Client: The target is an HTH tetR-type domain-containing protein from Lactiplantibacillus: MTTTINRRRGDDLEDAIYQAAYALLQHENYQAITFSKIAAAAHTSRSVLYRHWDTPFELLFSAMHHHLKSANIQLTDTNFDDGNLRANLIHTGRQFMNFLASMLPEFNHMMLAEMTSQTAMIQKILHEMQQGNLAIIDRVLTLAIATGELKQLPPRPTRLALFQIIRYTFIVEAHTLDTTEIIAIVDKVVLPAVLATGRNLK

The starting design is an 86-residue minibinder: MKKTKKERKEEEKKKLEKEFEKEDKKFEEKKQKFIKILNERFKNNPDDKSVTKINIKAVKEFDKLVDKQREKNFGGYHLFFFAIFQ

Predicted structure:
């Protein structure tokens, strides 16, 4: 190595910190990850970390966010079948299950452990996550209105039901839903509620 | 200064919740106005496939506006996380 100290600039150090934090989250229980461990893995000091993040949670969340941005991971393929509300709900459920399954398991555990902390950061994250689910389902539902299958948006609980059932099953019950199970959720729960509350004008 | 650390945290939480409620209400109102337009086109021409085509196009344009607004509002957090936890 012939580089000087100046070649490890702020961007390079920050990248090293995020990479170290992400790697720890891949291999270790969230509760065991400390600033000391992250600093050691990134070849820096705890005091550097304390200047930028208040808690290991904040750093680990930022590291996951950085990883997703770098990998361009997103919910994609909203190419819906116009006039087929049932198929579009099933497609949405499958895409959401696949997206959850693509996340680090320990990141999901970390989020579950921290969601009651009531910090401004957690409040913003939870609000944005809920609004994201609404945005995804409302594309399906407004398309159904555009094609005459529905007359109005169902109430908020009905719009969120698909995501809440899948999330609870995957995160809490530790069960990955297959296509048959997602079809059953749509046919037995979500679609009946959507039709009951969205087919008639008020 | 007589406020505790706990009291300041609770005040910030309430302020943030109020801000979210205002933005959510504004967004829902825009969505309801848009849906009213879709339904009024159908009401006048219920079986006209050209109306269905216009409405589908309008929904796809509305979806793009929603994406653009959400990108502006989130201040650097990725839209990806919105789908993970509600």
């Amino acid at each position: 190595m012939t580089t000087t100290i100046n070649r490890r600039r702020g961007d390079d150090l920050e990248d090293a910190i995020y990479q170290a934090a992400y790697a720890l989250l891949q291999h270790e229980n969230y509760q065991a990850i400390t600033f000391s461990k992250i600093a050691a893995a990134a070849h820096t000091s705890r005091s550097v970390l304390y200047r930028h993040w208040d808690t290991p949670f904040e750093l680990l969340f930022s590291a996951m966010h950085h990883h997703l941005k770098s990998a361009n991971i997103q919910l994609t393929d909203t190419n819906f079948d116009d006039g087929n509300l049932r198929a579009n709900l099933i497609h949405t459920g499958r895409q959401f299950m696949n997206f959850l399954a693509s996340m680090l398991p320990e990141f999901n555990h970390m989020m579950l452990a921290e969601m009651t902390s009531q910090t401004a950061m957690i409040q913003k994250i939870l609000h944005e996550m809920q609004q994201g689910n609404l945005a995804i389902i409302d594309r399906v539902l407004t398309l159904a209105i555009a094609t005459g299958e529905l007359k109005q948006l169902p109430p908020r609980p009905t719009r969120l039901a698909l995501f809440q059932i899948i999330r609870y099953t995957f995160i809490v019950e530790a069960h990955t839903l297959d296509t048959t199970e997602i079809i059953a959720i749509v046919d037995k729960v979500v679609l009946p509620a959507v039709l009951a509350t969205g087919r008639n004008l008020k | 200064m007589k406020k505790t650390k706990k009291e300041r945290k609770e005040e910030e939480k309430k302020k943030l919740e109020k801000e979210f409620e205002k933005e959510d209400k504004k967004f829902e109102e825009k969505k309801q106005k848009f849906i009213k337009i879709l339904n009024e086109r159908f009401k006048n021409n219920p079986d006209d496939k050209s109306v269905t085509k216009i409405n589908i196009k309008a929904v796809k344009e509305f979806d793009k506006l929603v994406d653009k607004q959400r990108e502006k509002n989130f201040g650097g957090y990725h839209l990806f996380f919105f789908a993970i936890f509600q």

Where do they meet?

Consultant: The binder's two helices follow a mostly helical target surface, from Gln118 to Arg159. Its aromatic tail loop reaches target Phe61, Phe99 and Met129. All structures and outcomes here are predictions, untested by experiment.

Client: The first round makes the binder substitutions p.Lys13Gln, p.Phe20Asn, p.Phe74Tyr and p.Ile84Glu. What happens?

Consultant: Originally, Lys13 hydrogen-bonds to target Gln118, Phe20 lies against target Gln123, Lys124 and His127, Phe74 meets target Glu128, and Ile84 contacts target Phe99 and Met103. Predicted binding stays about the same, so the starting design remains the baseline. Asn20 and Glu84 lack steady partners, but the pose shifts and binder Asn55 gains a hydrogen bond, possibly compensating.

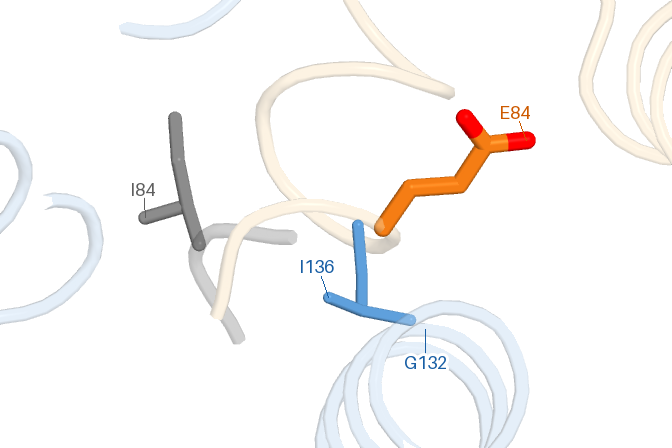
Binder p.Ile84Glu near target Gly132 and Ile136, with the old side chain gray, the new orange and the target blue. The close-ups each come from a single predicted structure, whose polar contacts are dashed; the text goes by what most predictions agree on, which may be fewer bonds.

Client: What about p.Phe20Tyr with p.Arg70Asn?

Consultant: Phe20 covers the target's Gln123 patch, and Arg70 rests on target Ala135. The modelled interface is comparable. Tyr20 keeps target Lys124 and His127, as suits a similar ring, while the shorter Asn70 only grazes its partner.

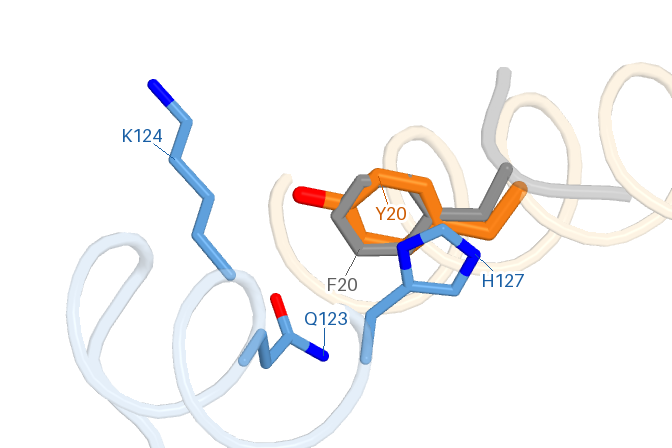
Binder p.Phe20Tyr beside target Gln123, Lys124 and His127.

Client: And p.Phe20Tyr, p.Phe74Tyr, p.Tyr77Phe and p.Gln86Lys?

Consultant: The phenylalanines lie by target His127 and Glu128; in the tail, Tyr77 touches target Phe61 and Gln86 hydrogen-bonds to target Gln130. Expected binding holds level. Tyr74 and Phe77 reach more of the target while Lys86 loses the hydrogen bond, so gains and losses may cancel.

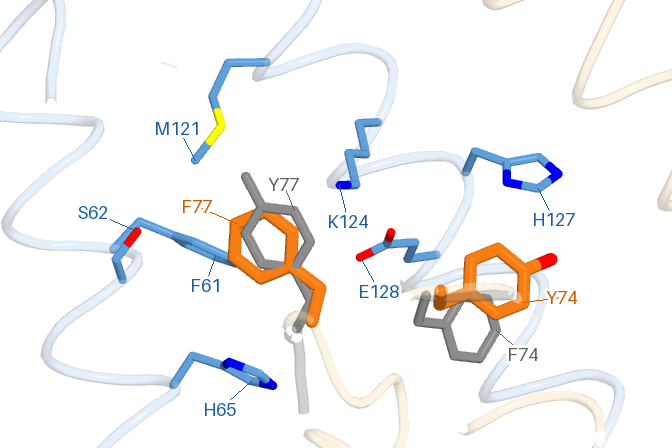
Binder p.Tyr77Phe and p.Phe74Tyr with target Phe61, Met121, His127 and Glu128.

Client: How do p.Lys13Arg and p.Gln32Asp fare?

Consultant: On the first helix, Lys13 bonds to target Gln118 and Gln32 skims target Leu153. The modelled interaction is essentially unchanged. Arg13 settles against target Gln123 and Asp32 has no lasting contact, suggesting that the original hydrogen bond is dispensable.

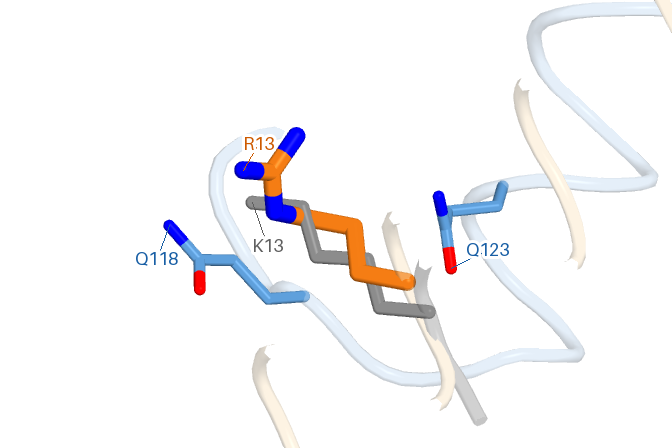
Binder p.Lys13Arg with target Gln118 and Gln123.

Client: Next come p.Asn55Ser, p.Val59Ala, p.His78Asn and p.Gln86Leu.

Consultant: On the second helix, Asn55 meets target Ala146, and Val59 sits against target Thr142 and Leu143. His78 is free, and Gln86 bonds to target Gln130. The modelled interface deteriorates. Ser55 keeps its contact, but Ala59 hardly reaches the target and Leu86 loses that bond. Trimming valine plausibly loosens hydrophobic packing, though no substitution is isolated.

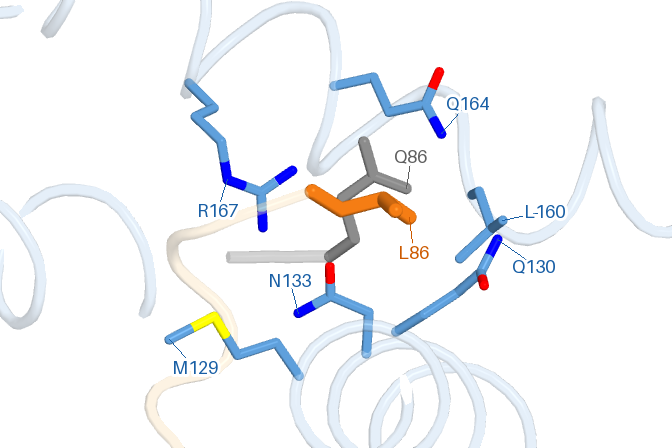
Binder p.Gln86Leu near target Gln130, Gln164 and Arg167.

Client: What of p.Phe20Tyr, p.Phe74Tyr, p.His78Phe and p.Phe82Thr?

Consultant: Phe20 and Phe74 adjoin target His127 and Glu128, His78 has no partner, and Phe82 covers target Gly132. Predicted affinity is similar. In a shifted pose, Phe78 contacts target Gln131, Gly132 and Ala135, and Thr82 adds target Leu75 and Ile136. The contacts don't explain why this brings no gain.

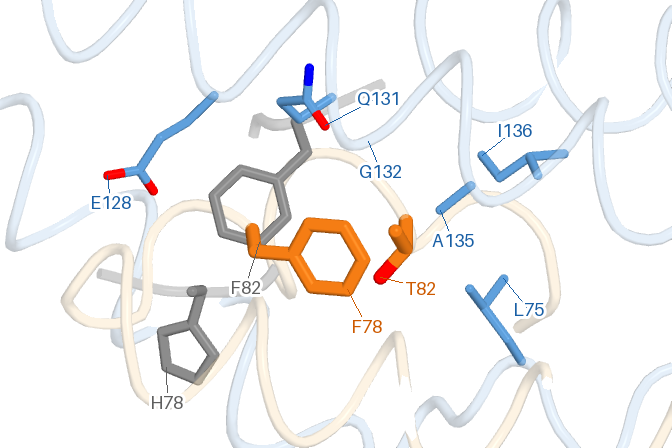
Binder p.Phe82Thr and p.His78Phe with target Leu75, Gln131, Gly132 and Ile136.

Client: And p.Phe20Tyr, p.Lys60Gly, p.Arg70Gln and p.Ile84Thr?

Consultant: Their old partners include target His127, Asp82 (faintly), Ala135 and Phe99, respectively. The design is expected to bind about as well as the baseline. Gly60 and Thr84 make no steady contact, but the binder moves, bringing its Phe34 and Phe62 onto the target, perhaps making up the difference.

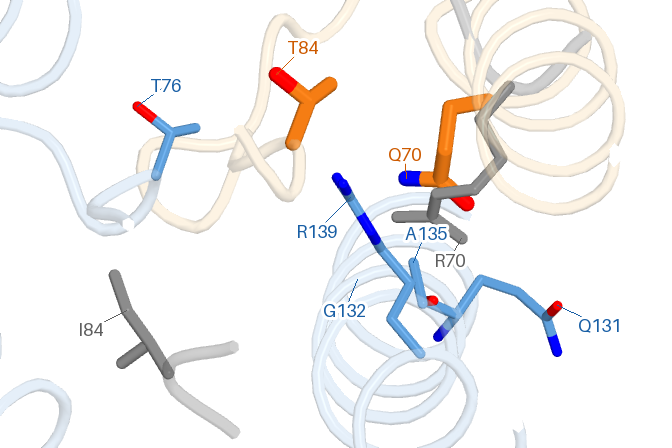
Binder p.Ile84Thr and p.Arg70Gln near target Thr76, Ala135 and Arg139.

Client: What follows from p.Lys13Glu, p.Phe20Arg, p.Phe74Leu and p.Phe82Lys?

Consultant: These positions start against target Gln118, Lys124, Glu128 and Gly132, respectively. Modelled binding hardly changes. Glu13 and Lys82 disengage, and Arg20 approaches the likewise positive target Lys124. That should be unfavorable, but the shifted pose may absorb the cost.

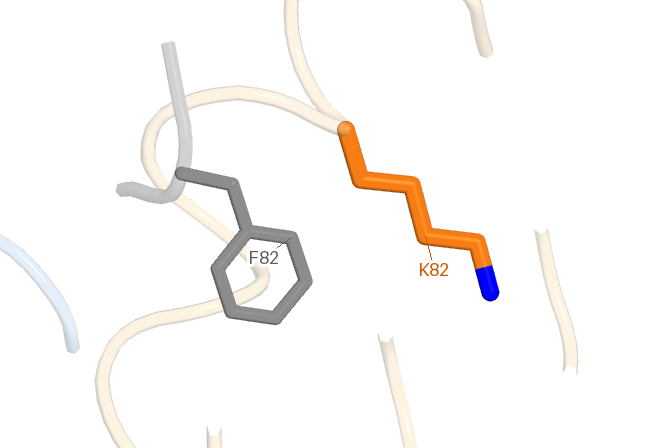
Binder p.Phe82Lys, with no target residue near enough to draw.

Client: How about p.Ile35Leu, p.Phe42Leu, p.Asp63Phe and p.Phe85Tyr?

Consultant: Ile35 nestles among target Thr142, Ile145 and Leu153, Phe42 covers target Ala146 to Gly148, Asp63 meets target Arg139, and Phe85 touches target Met111 and Met129. The computed result is a draw. Leu35 keeps its partners and Tyr85 moves to target Phe99. Phe63 spreads onto target Asp138 and Thr142, possibly offsetting the smaller Leu42's looser fit.

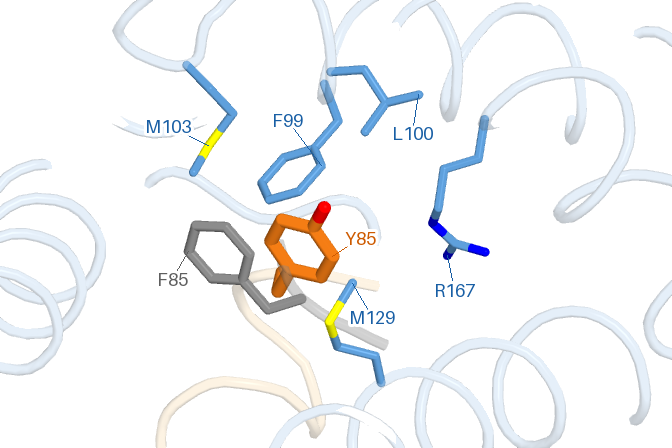
Binder p.Phe85Tyr with target Phe99, Met103 and Met129.

Client: Then p.Lys9Asp, p.Phe74Tyr, p.His78Phe and p.Phe85Thr?

Consultant: In the baseline, still the starting design, Lys9 and His78 lack partners, Phe74 meets target Glu128, and Phe85 touches the two target methionines. This round is predicted to strengthen binding and becomes the baseline. The pose shifts, and Asp9 lies against target Thr119 and Ala120, hydrogen-bonding to the latter's backbone. Binder Glu12 and Lys13 gain contacts alongside, while the other three new residues touch little. Aspartate readily accepts hydrogen bonds from backbone amides, so it may anchor the first helix, although all four substitutions arrive together.

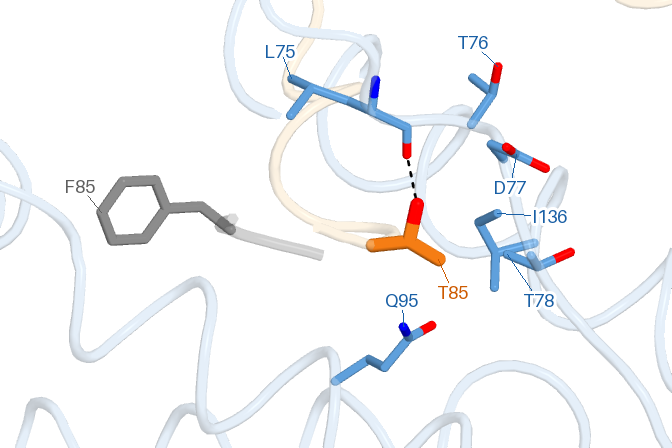
Binder p.Phe85Thr near target Leu75, Thr76 and Asp77.

Client: From there, what do p.Phe78Val and p.Phe82Glu do?

Consultant: Phe78 brushes target His65 and Glu128, and Phe82 grazes target Leu75. The modelled interaction stays level. Val78 and Glu82 also make only glancing contact, suggesting that neither ring contributes much.

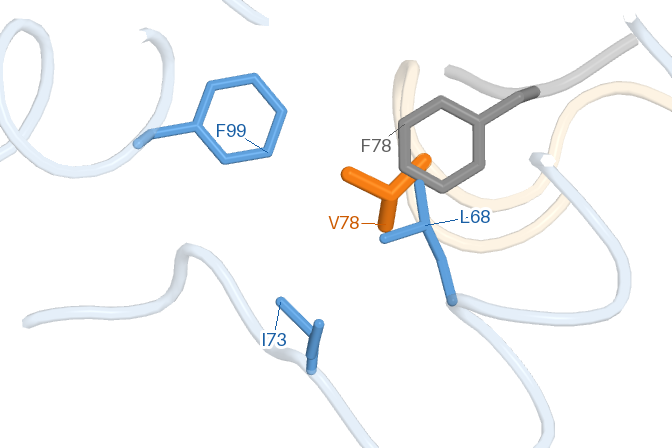
Binder p.Phe78Val with target Leu68, Ile73 and Phe99.

Client: And p.Asp9Lys, p.Asp24Ser, p.Val59Pro and p.Ile84Ala?

Consultant: Asp9 hydrogen-bonds to target Ala120, and Asp24 to target His127 and Gln131. Val59 rests on target Thr142, and Ile84 skims target Leu75. This design is expected to be a far weaker binder. It cannot be placed reliably, so its contacts are unknown. Proline may disrupt the second helix while removing both aspartates costs hydrogen bonds, but these effects cannot be separated.

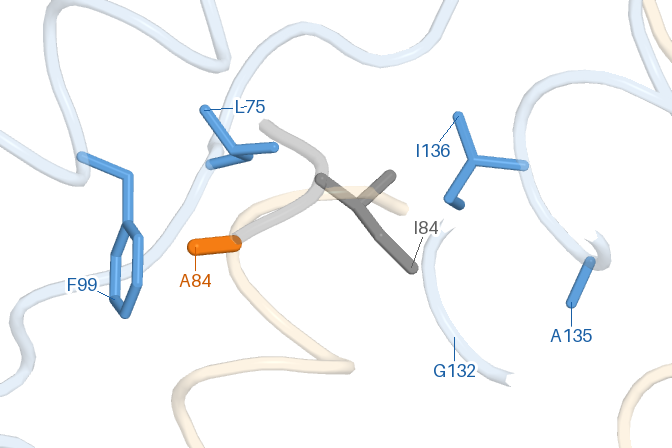
Binder p.Ile84Ala with target Leu75, Phe99 and Ile136.

Client: What about p.Arg70Tyr, p.Leu79Ile, p.Phe82Glu and p.Ala83Phe?

Consultant: Arg70 hydrogen-bonds to target Gln131, Phe82 brushes target Leu75, and the other two are unengaged. Predicted binding is much the same. Ile79 reaches target His65, Glu82 forms a salt bridge with target Lys69, and Phe83 meets target Leu68 and Ile73. Hydrogen bonds to target Gln131 disappear, perhaps cancelling those gains.

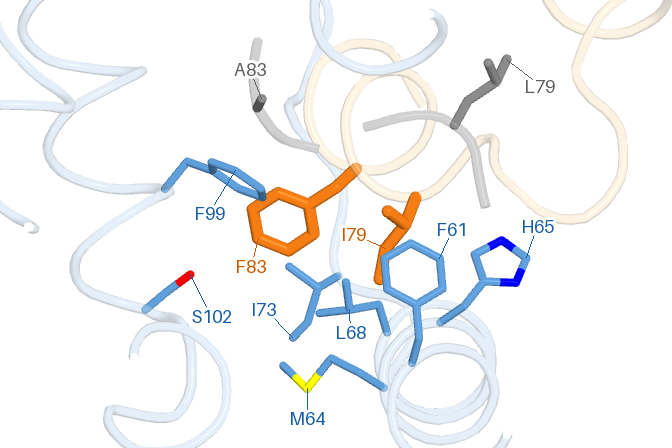
Binder p.Ala83Phe and p.Leu79Ile beside target His65, Leu68 and Ile73.

Client: How do p.Thr52Lys and p.Ile84Pro turn out?

Consultant: Thr52, on the second helix, contacts target Thr147, while Ile84 scarcely reaches target Leu75. The modelled interface improves, and both substitutions join the baseline. Lys52 keeps the same partner, Pro84 has no steady one, and binder Val59 slides from target Thr142 to Leu143. Proline may restrict the tail, or lysine may suit the region around the negative target Asp82; the contacts don't settle it.

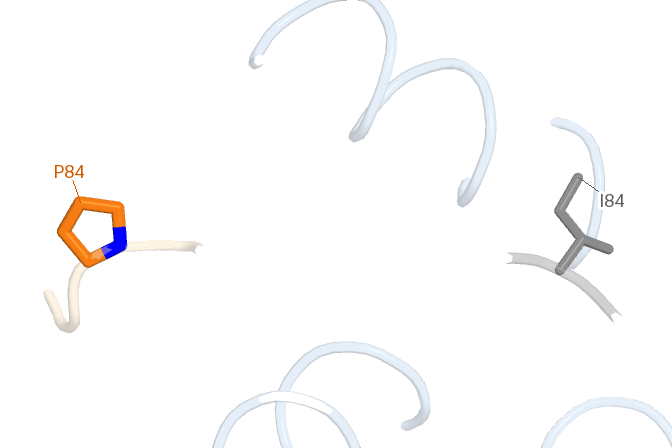
Binder p.Ile84Pro, with no target residue within drawing distance.

Client: And p.Gly76Ser with p.Phe81His?

Consultant: Gly76 has no regular contact, and Phe81 leans on target Leu100. Expected affinity is about equal, so the baseline stands. Ser76 grazes target His65 and Lys69, and His81 moves to target Leu75, Gly132 and Ile136. Binder Phe80 leaves target Phe61, so the tail seems to trade one resting place for another.

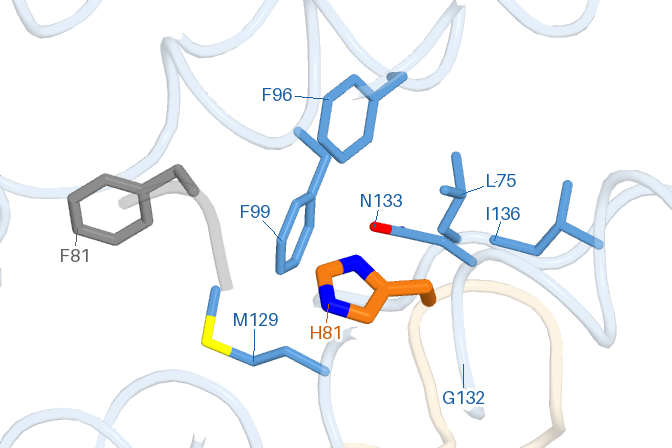
Binder p.Phe81His near target Leu75, Gly132 and Ile136.

Client: Which design is best overall?

Consultant: The one carrying p.Lys9Asp, p.Thr52Lys, p.Phe74Tyr, p.His78Phe, p.Ile84Pro and p.Phe85Thr. Its interface is confidently modelled, and it is expected to be a stronger binder than the start: MKKTKKERDEEEKKKLEKEFEKEDKKFEEKKQKFIKILNERFKNNPDDKSVKKINIKAVKEFDKLVDKQREKNYGGYFLFFFAPTQ

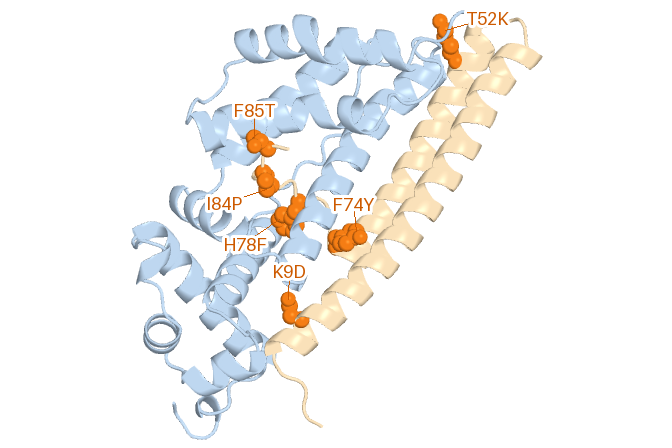
The final complex, with the target pale blue, the binder pale orange and the changed side chains as orange spheres.

Client: So what does this target want from a binder?

Consultant: The predictions favor two intact helices with a hydrophobic patch, binder Ile35, Leu38, Phe42, Ile56 and Val59, against the target stretch from Thr142 to Gly148. Leucine also serves at binder position 35. Complementary charges surround the patch: binder Glu28, Lys31 and Lys60 pair with target Arg159, Asp138 and Asp82, respectively, and binder Asp63 and Asp67 with target Arg139.

They also favor hydrogen-bonding aspartates at binder positions 9 and 24, facing target Ala120 and His127, and binder Lys52 with Pro84, though all of this evidence comes from grouped substitutions. Binder position 20 and much of the tail tolerate varied side chains, and extra tail contacts bring no dependable gain. The predictions argue against combinations that shrink binder Val59, put proline in its helix or remove those two aspartates.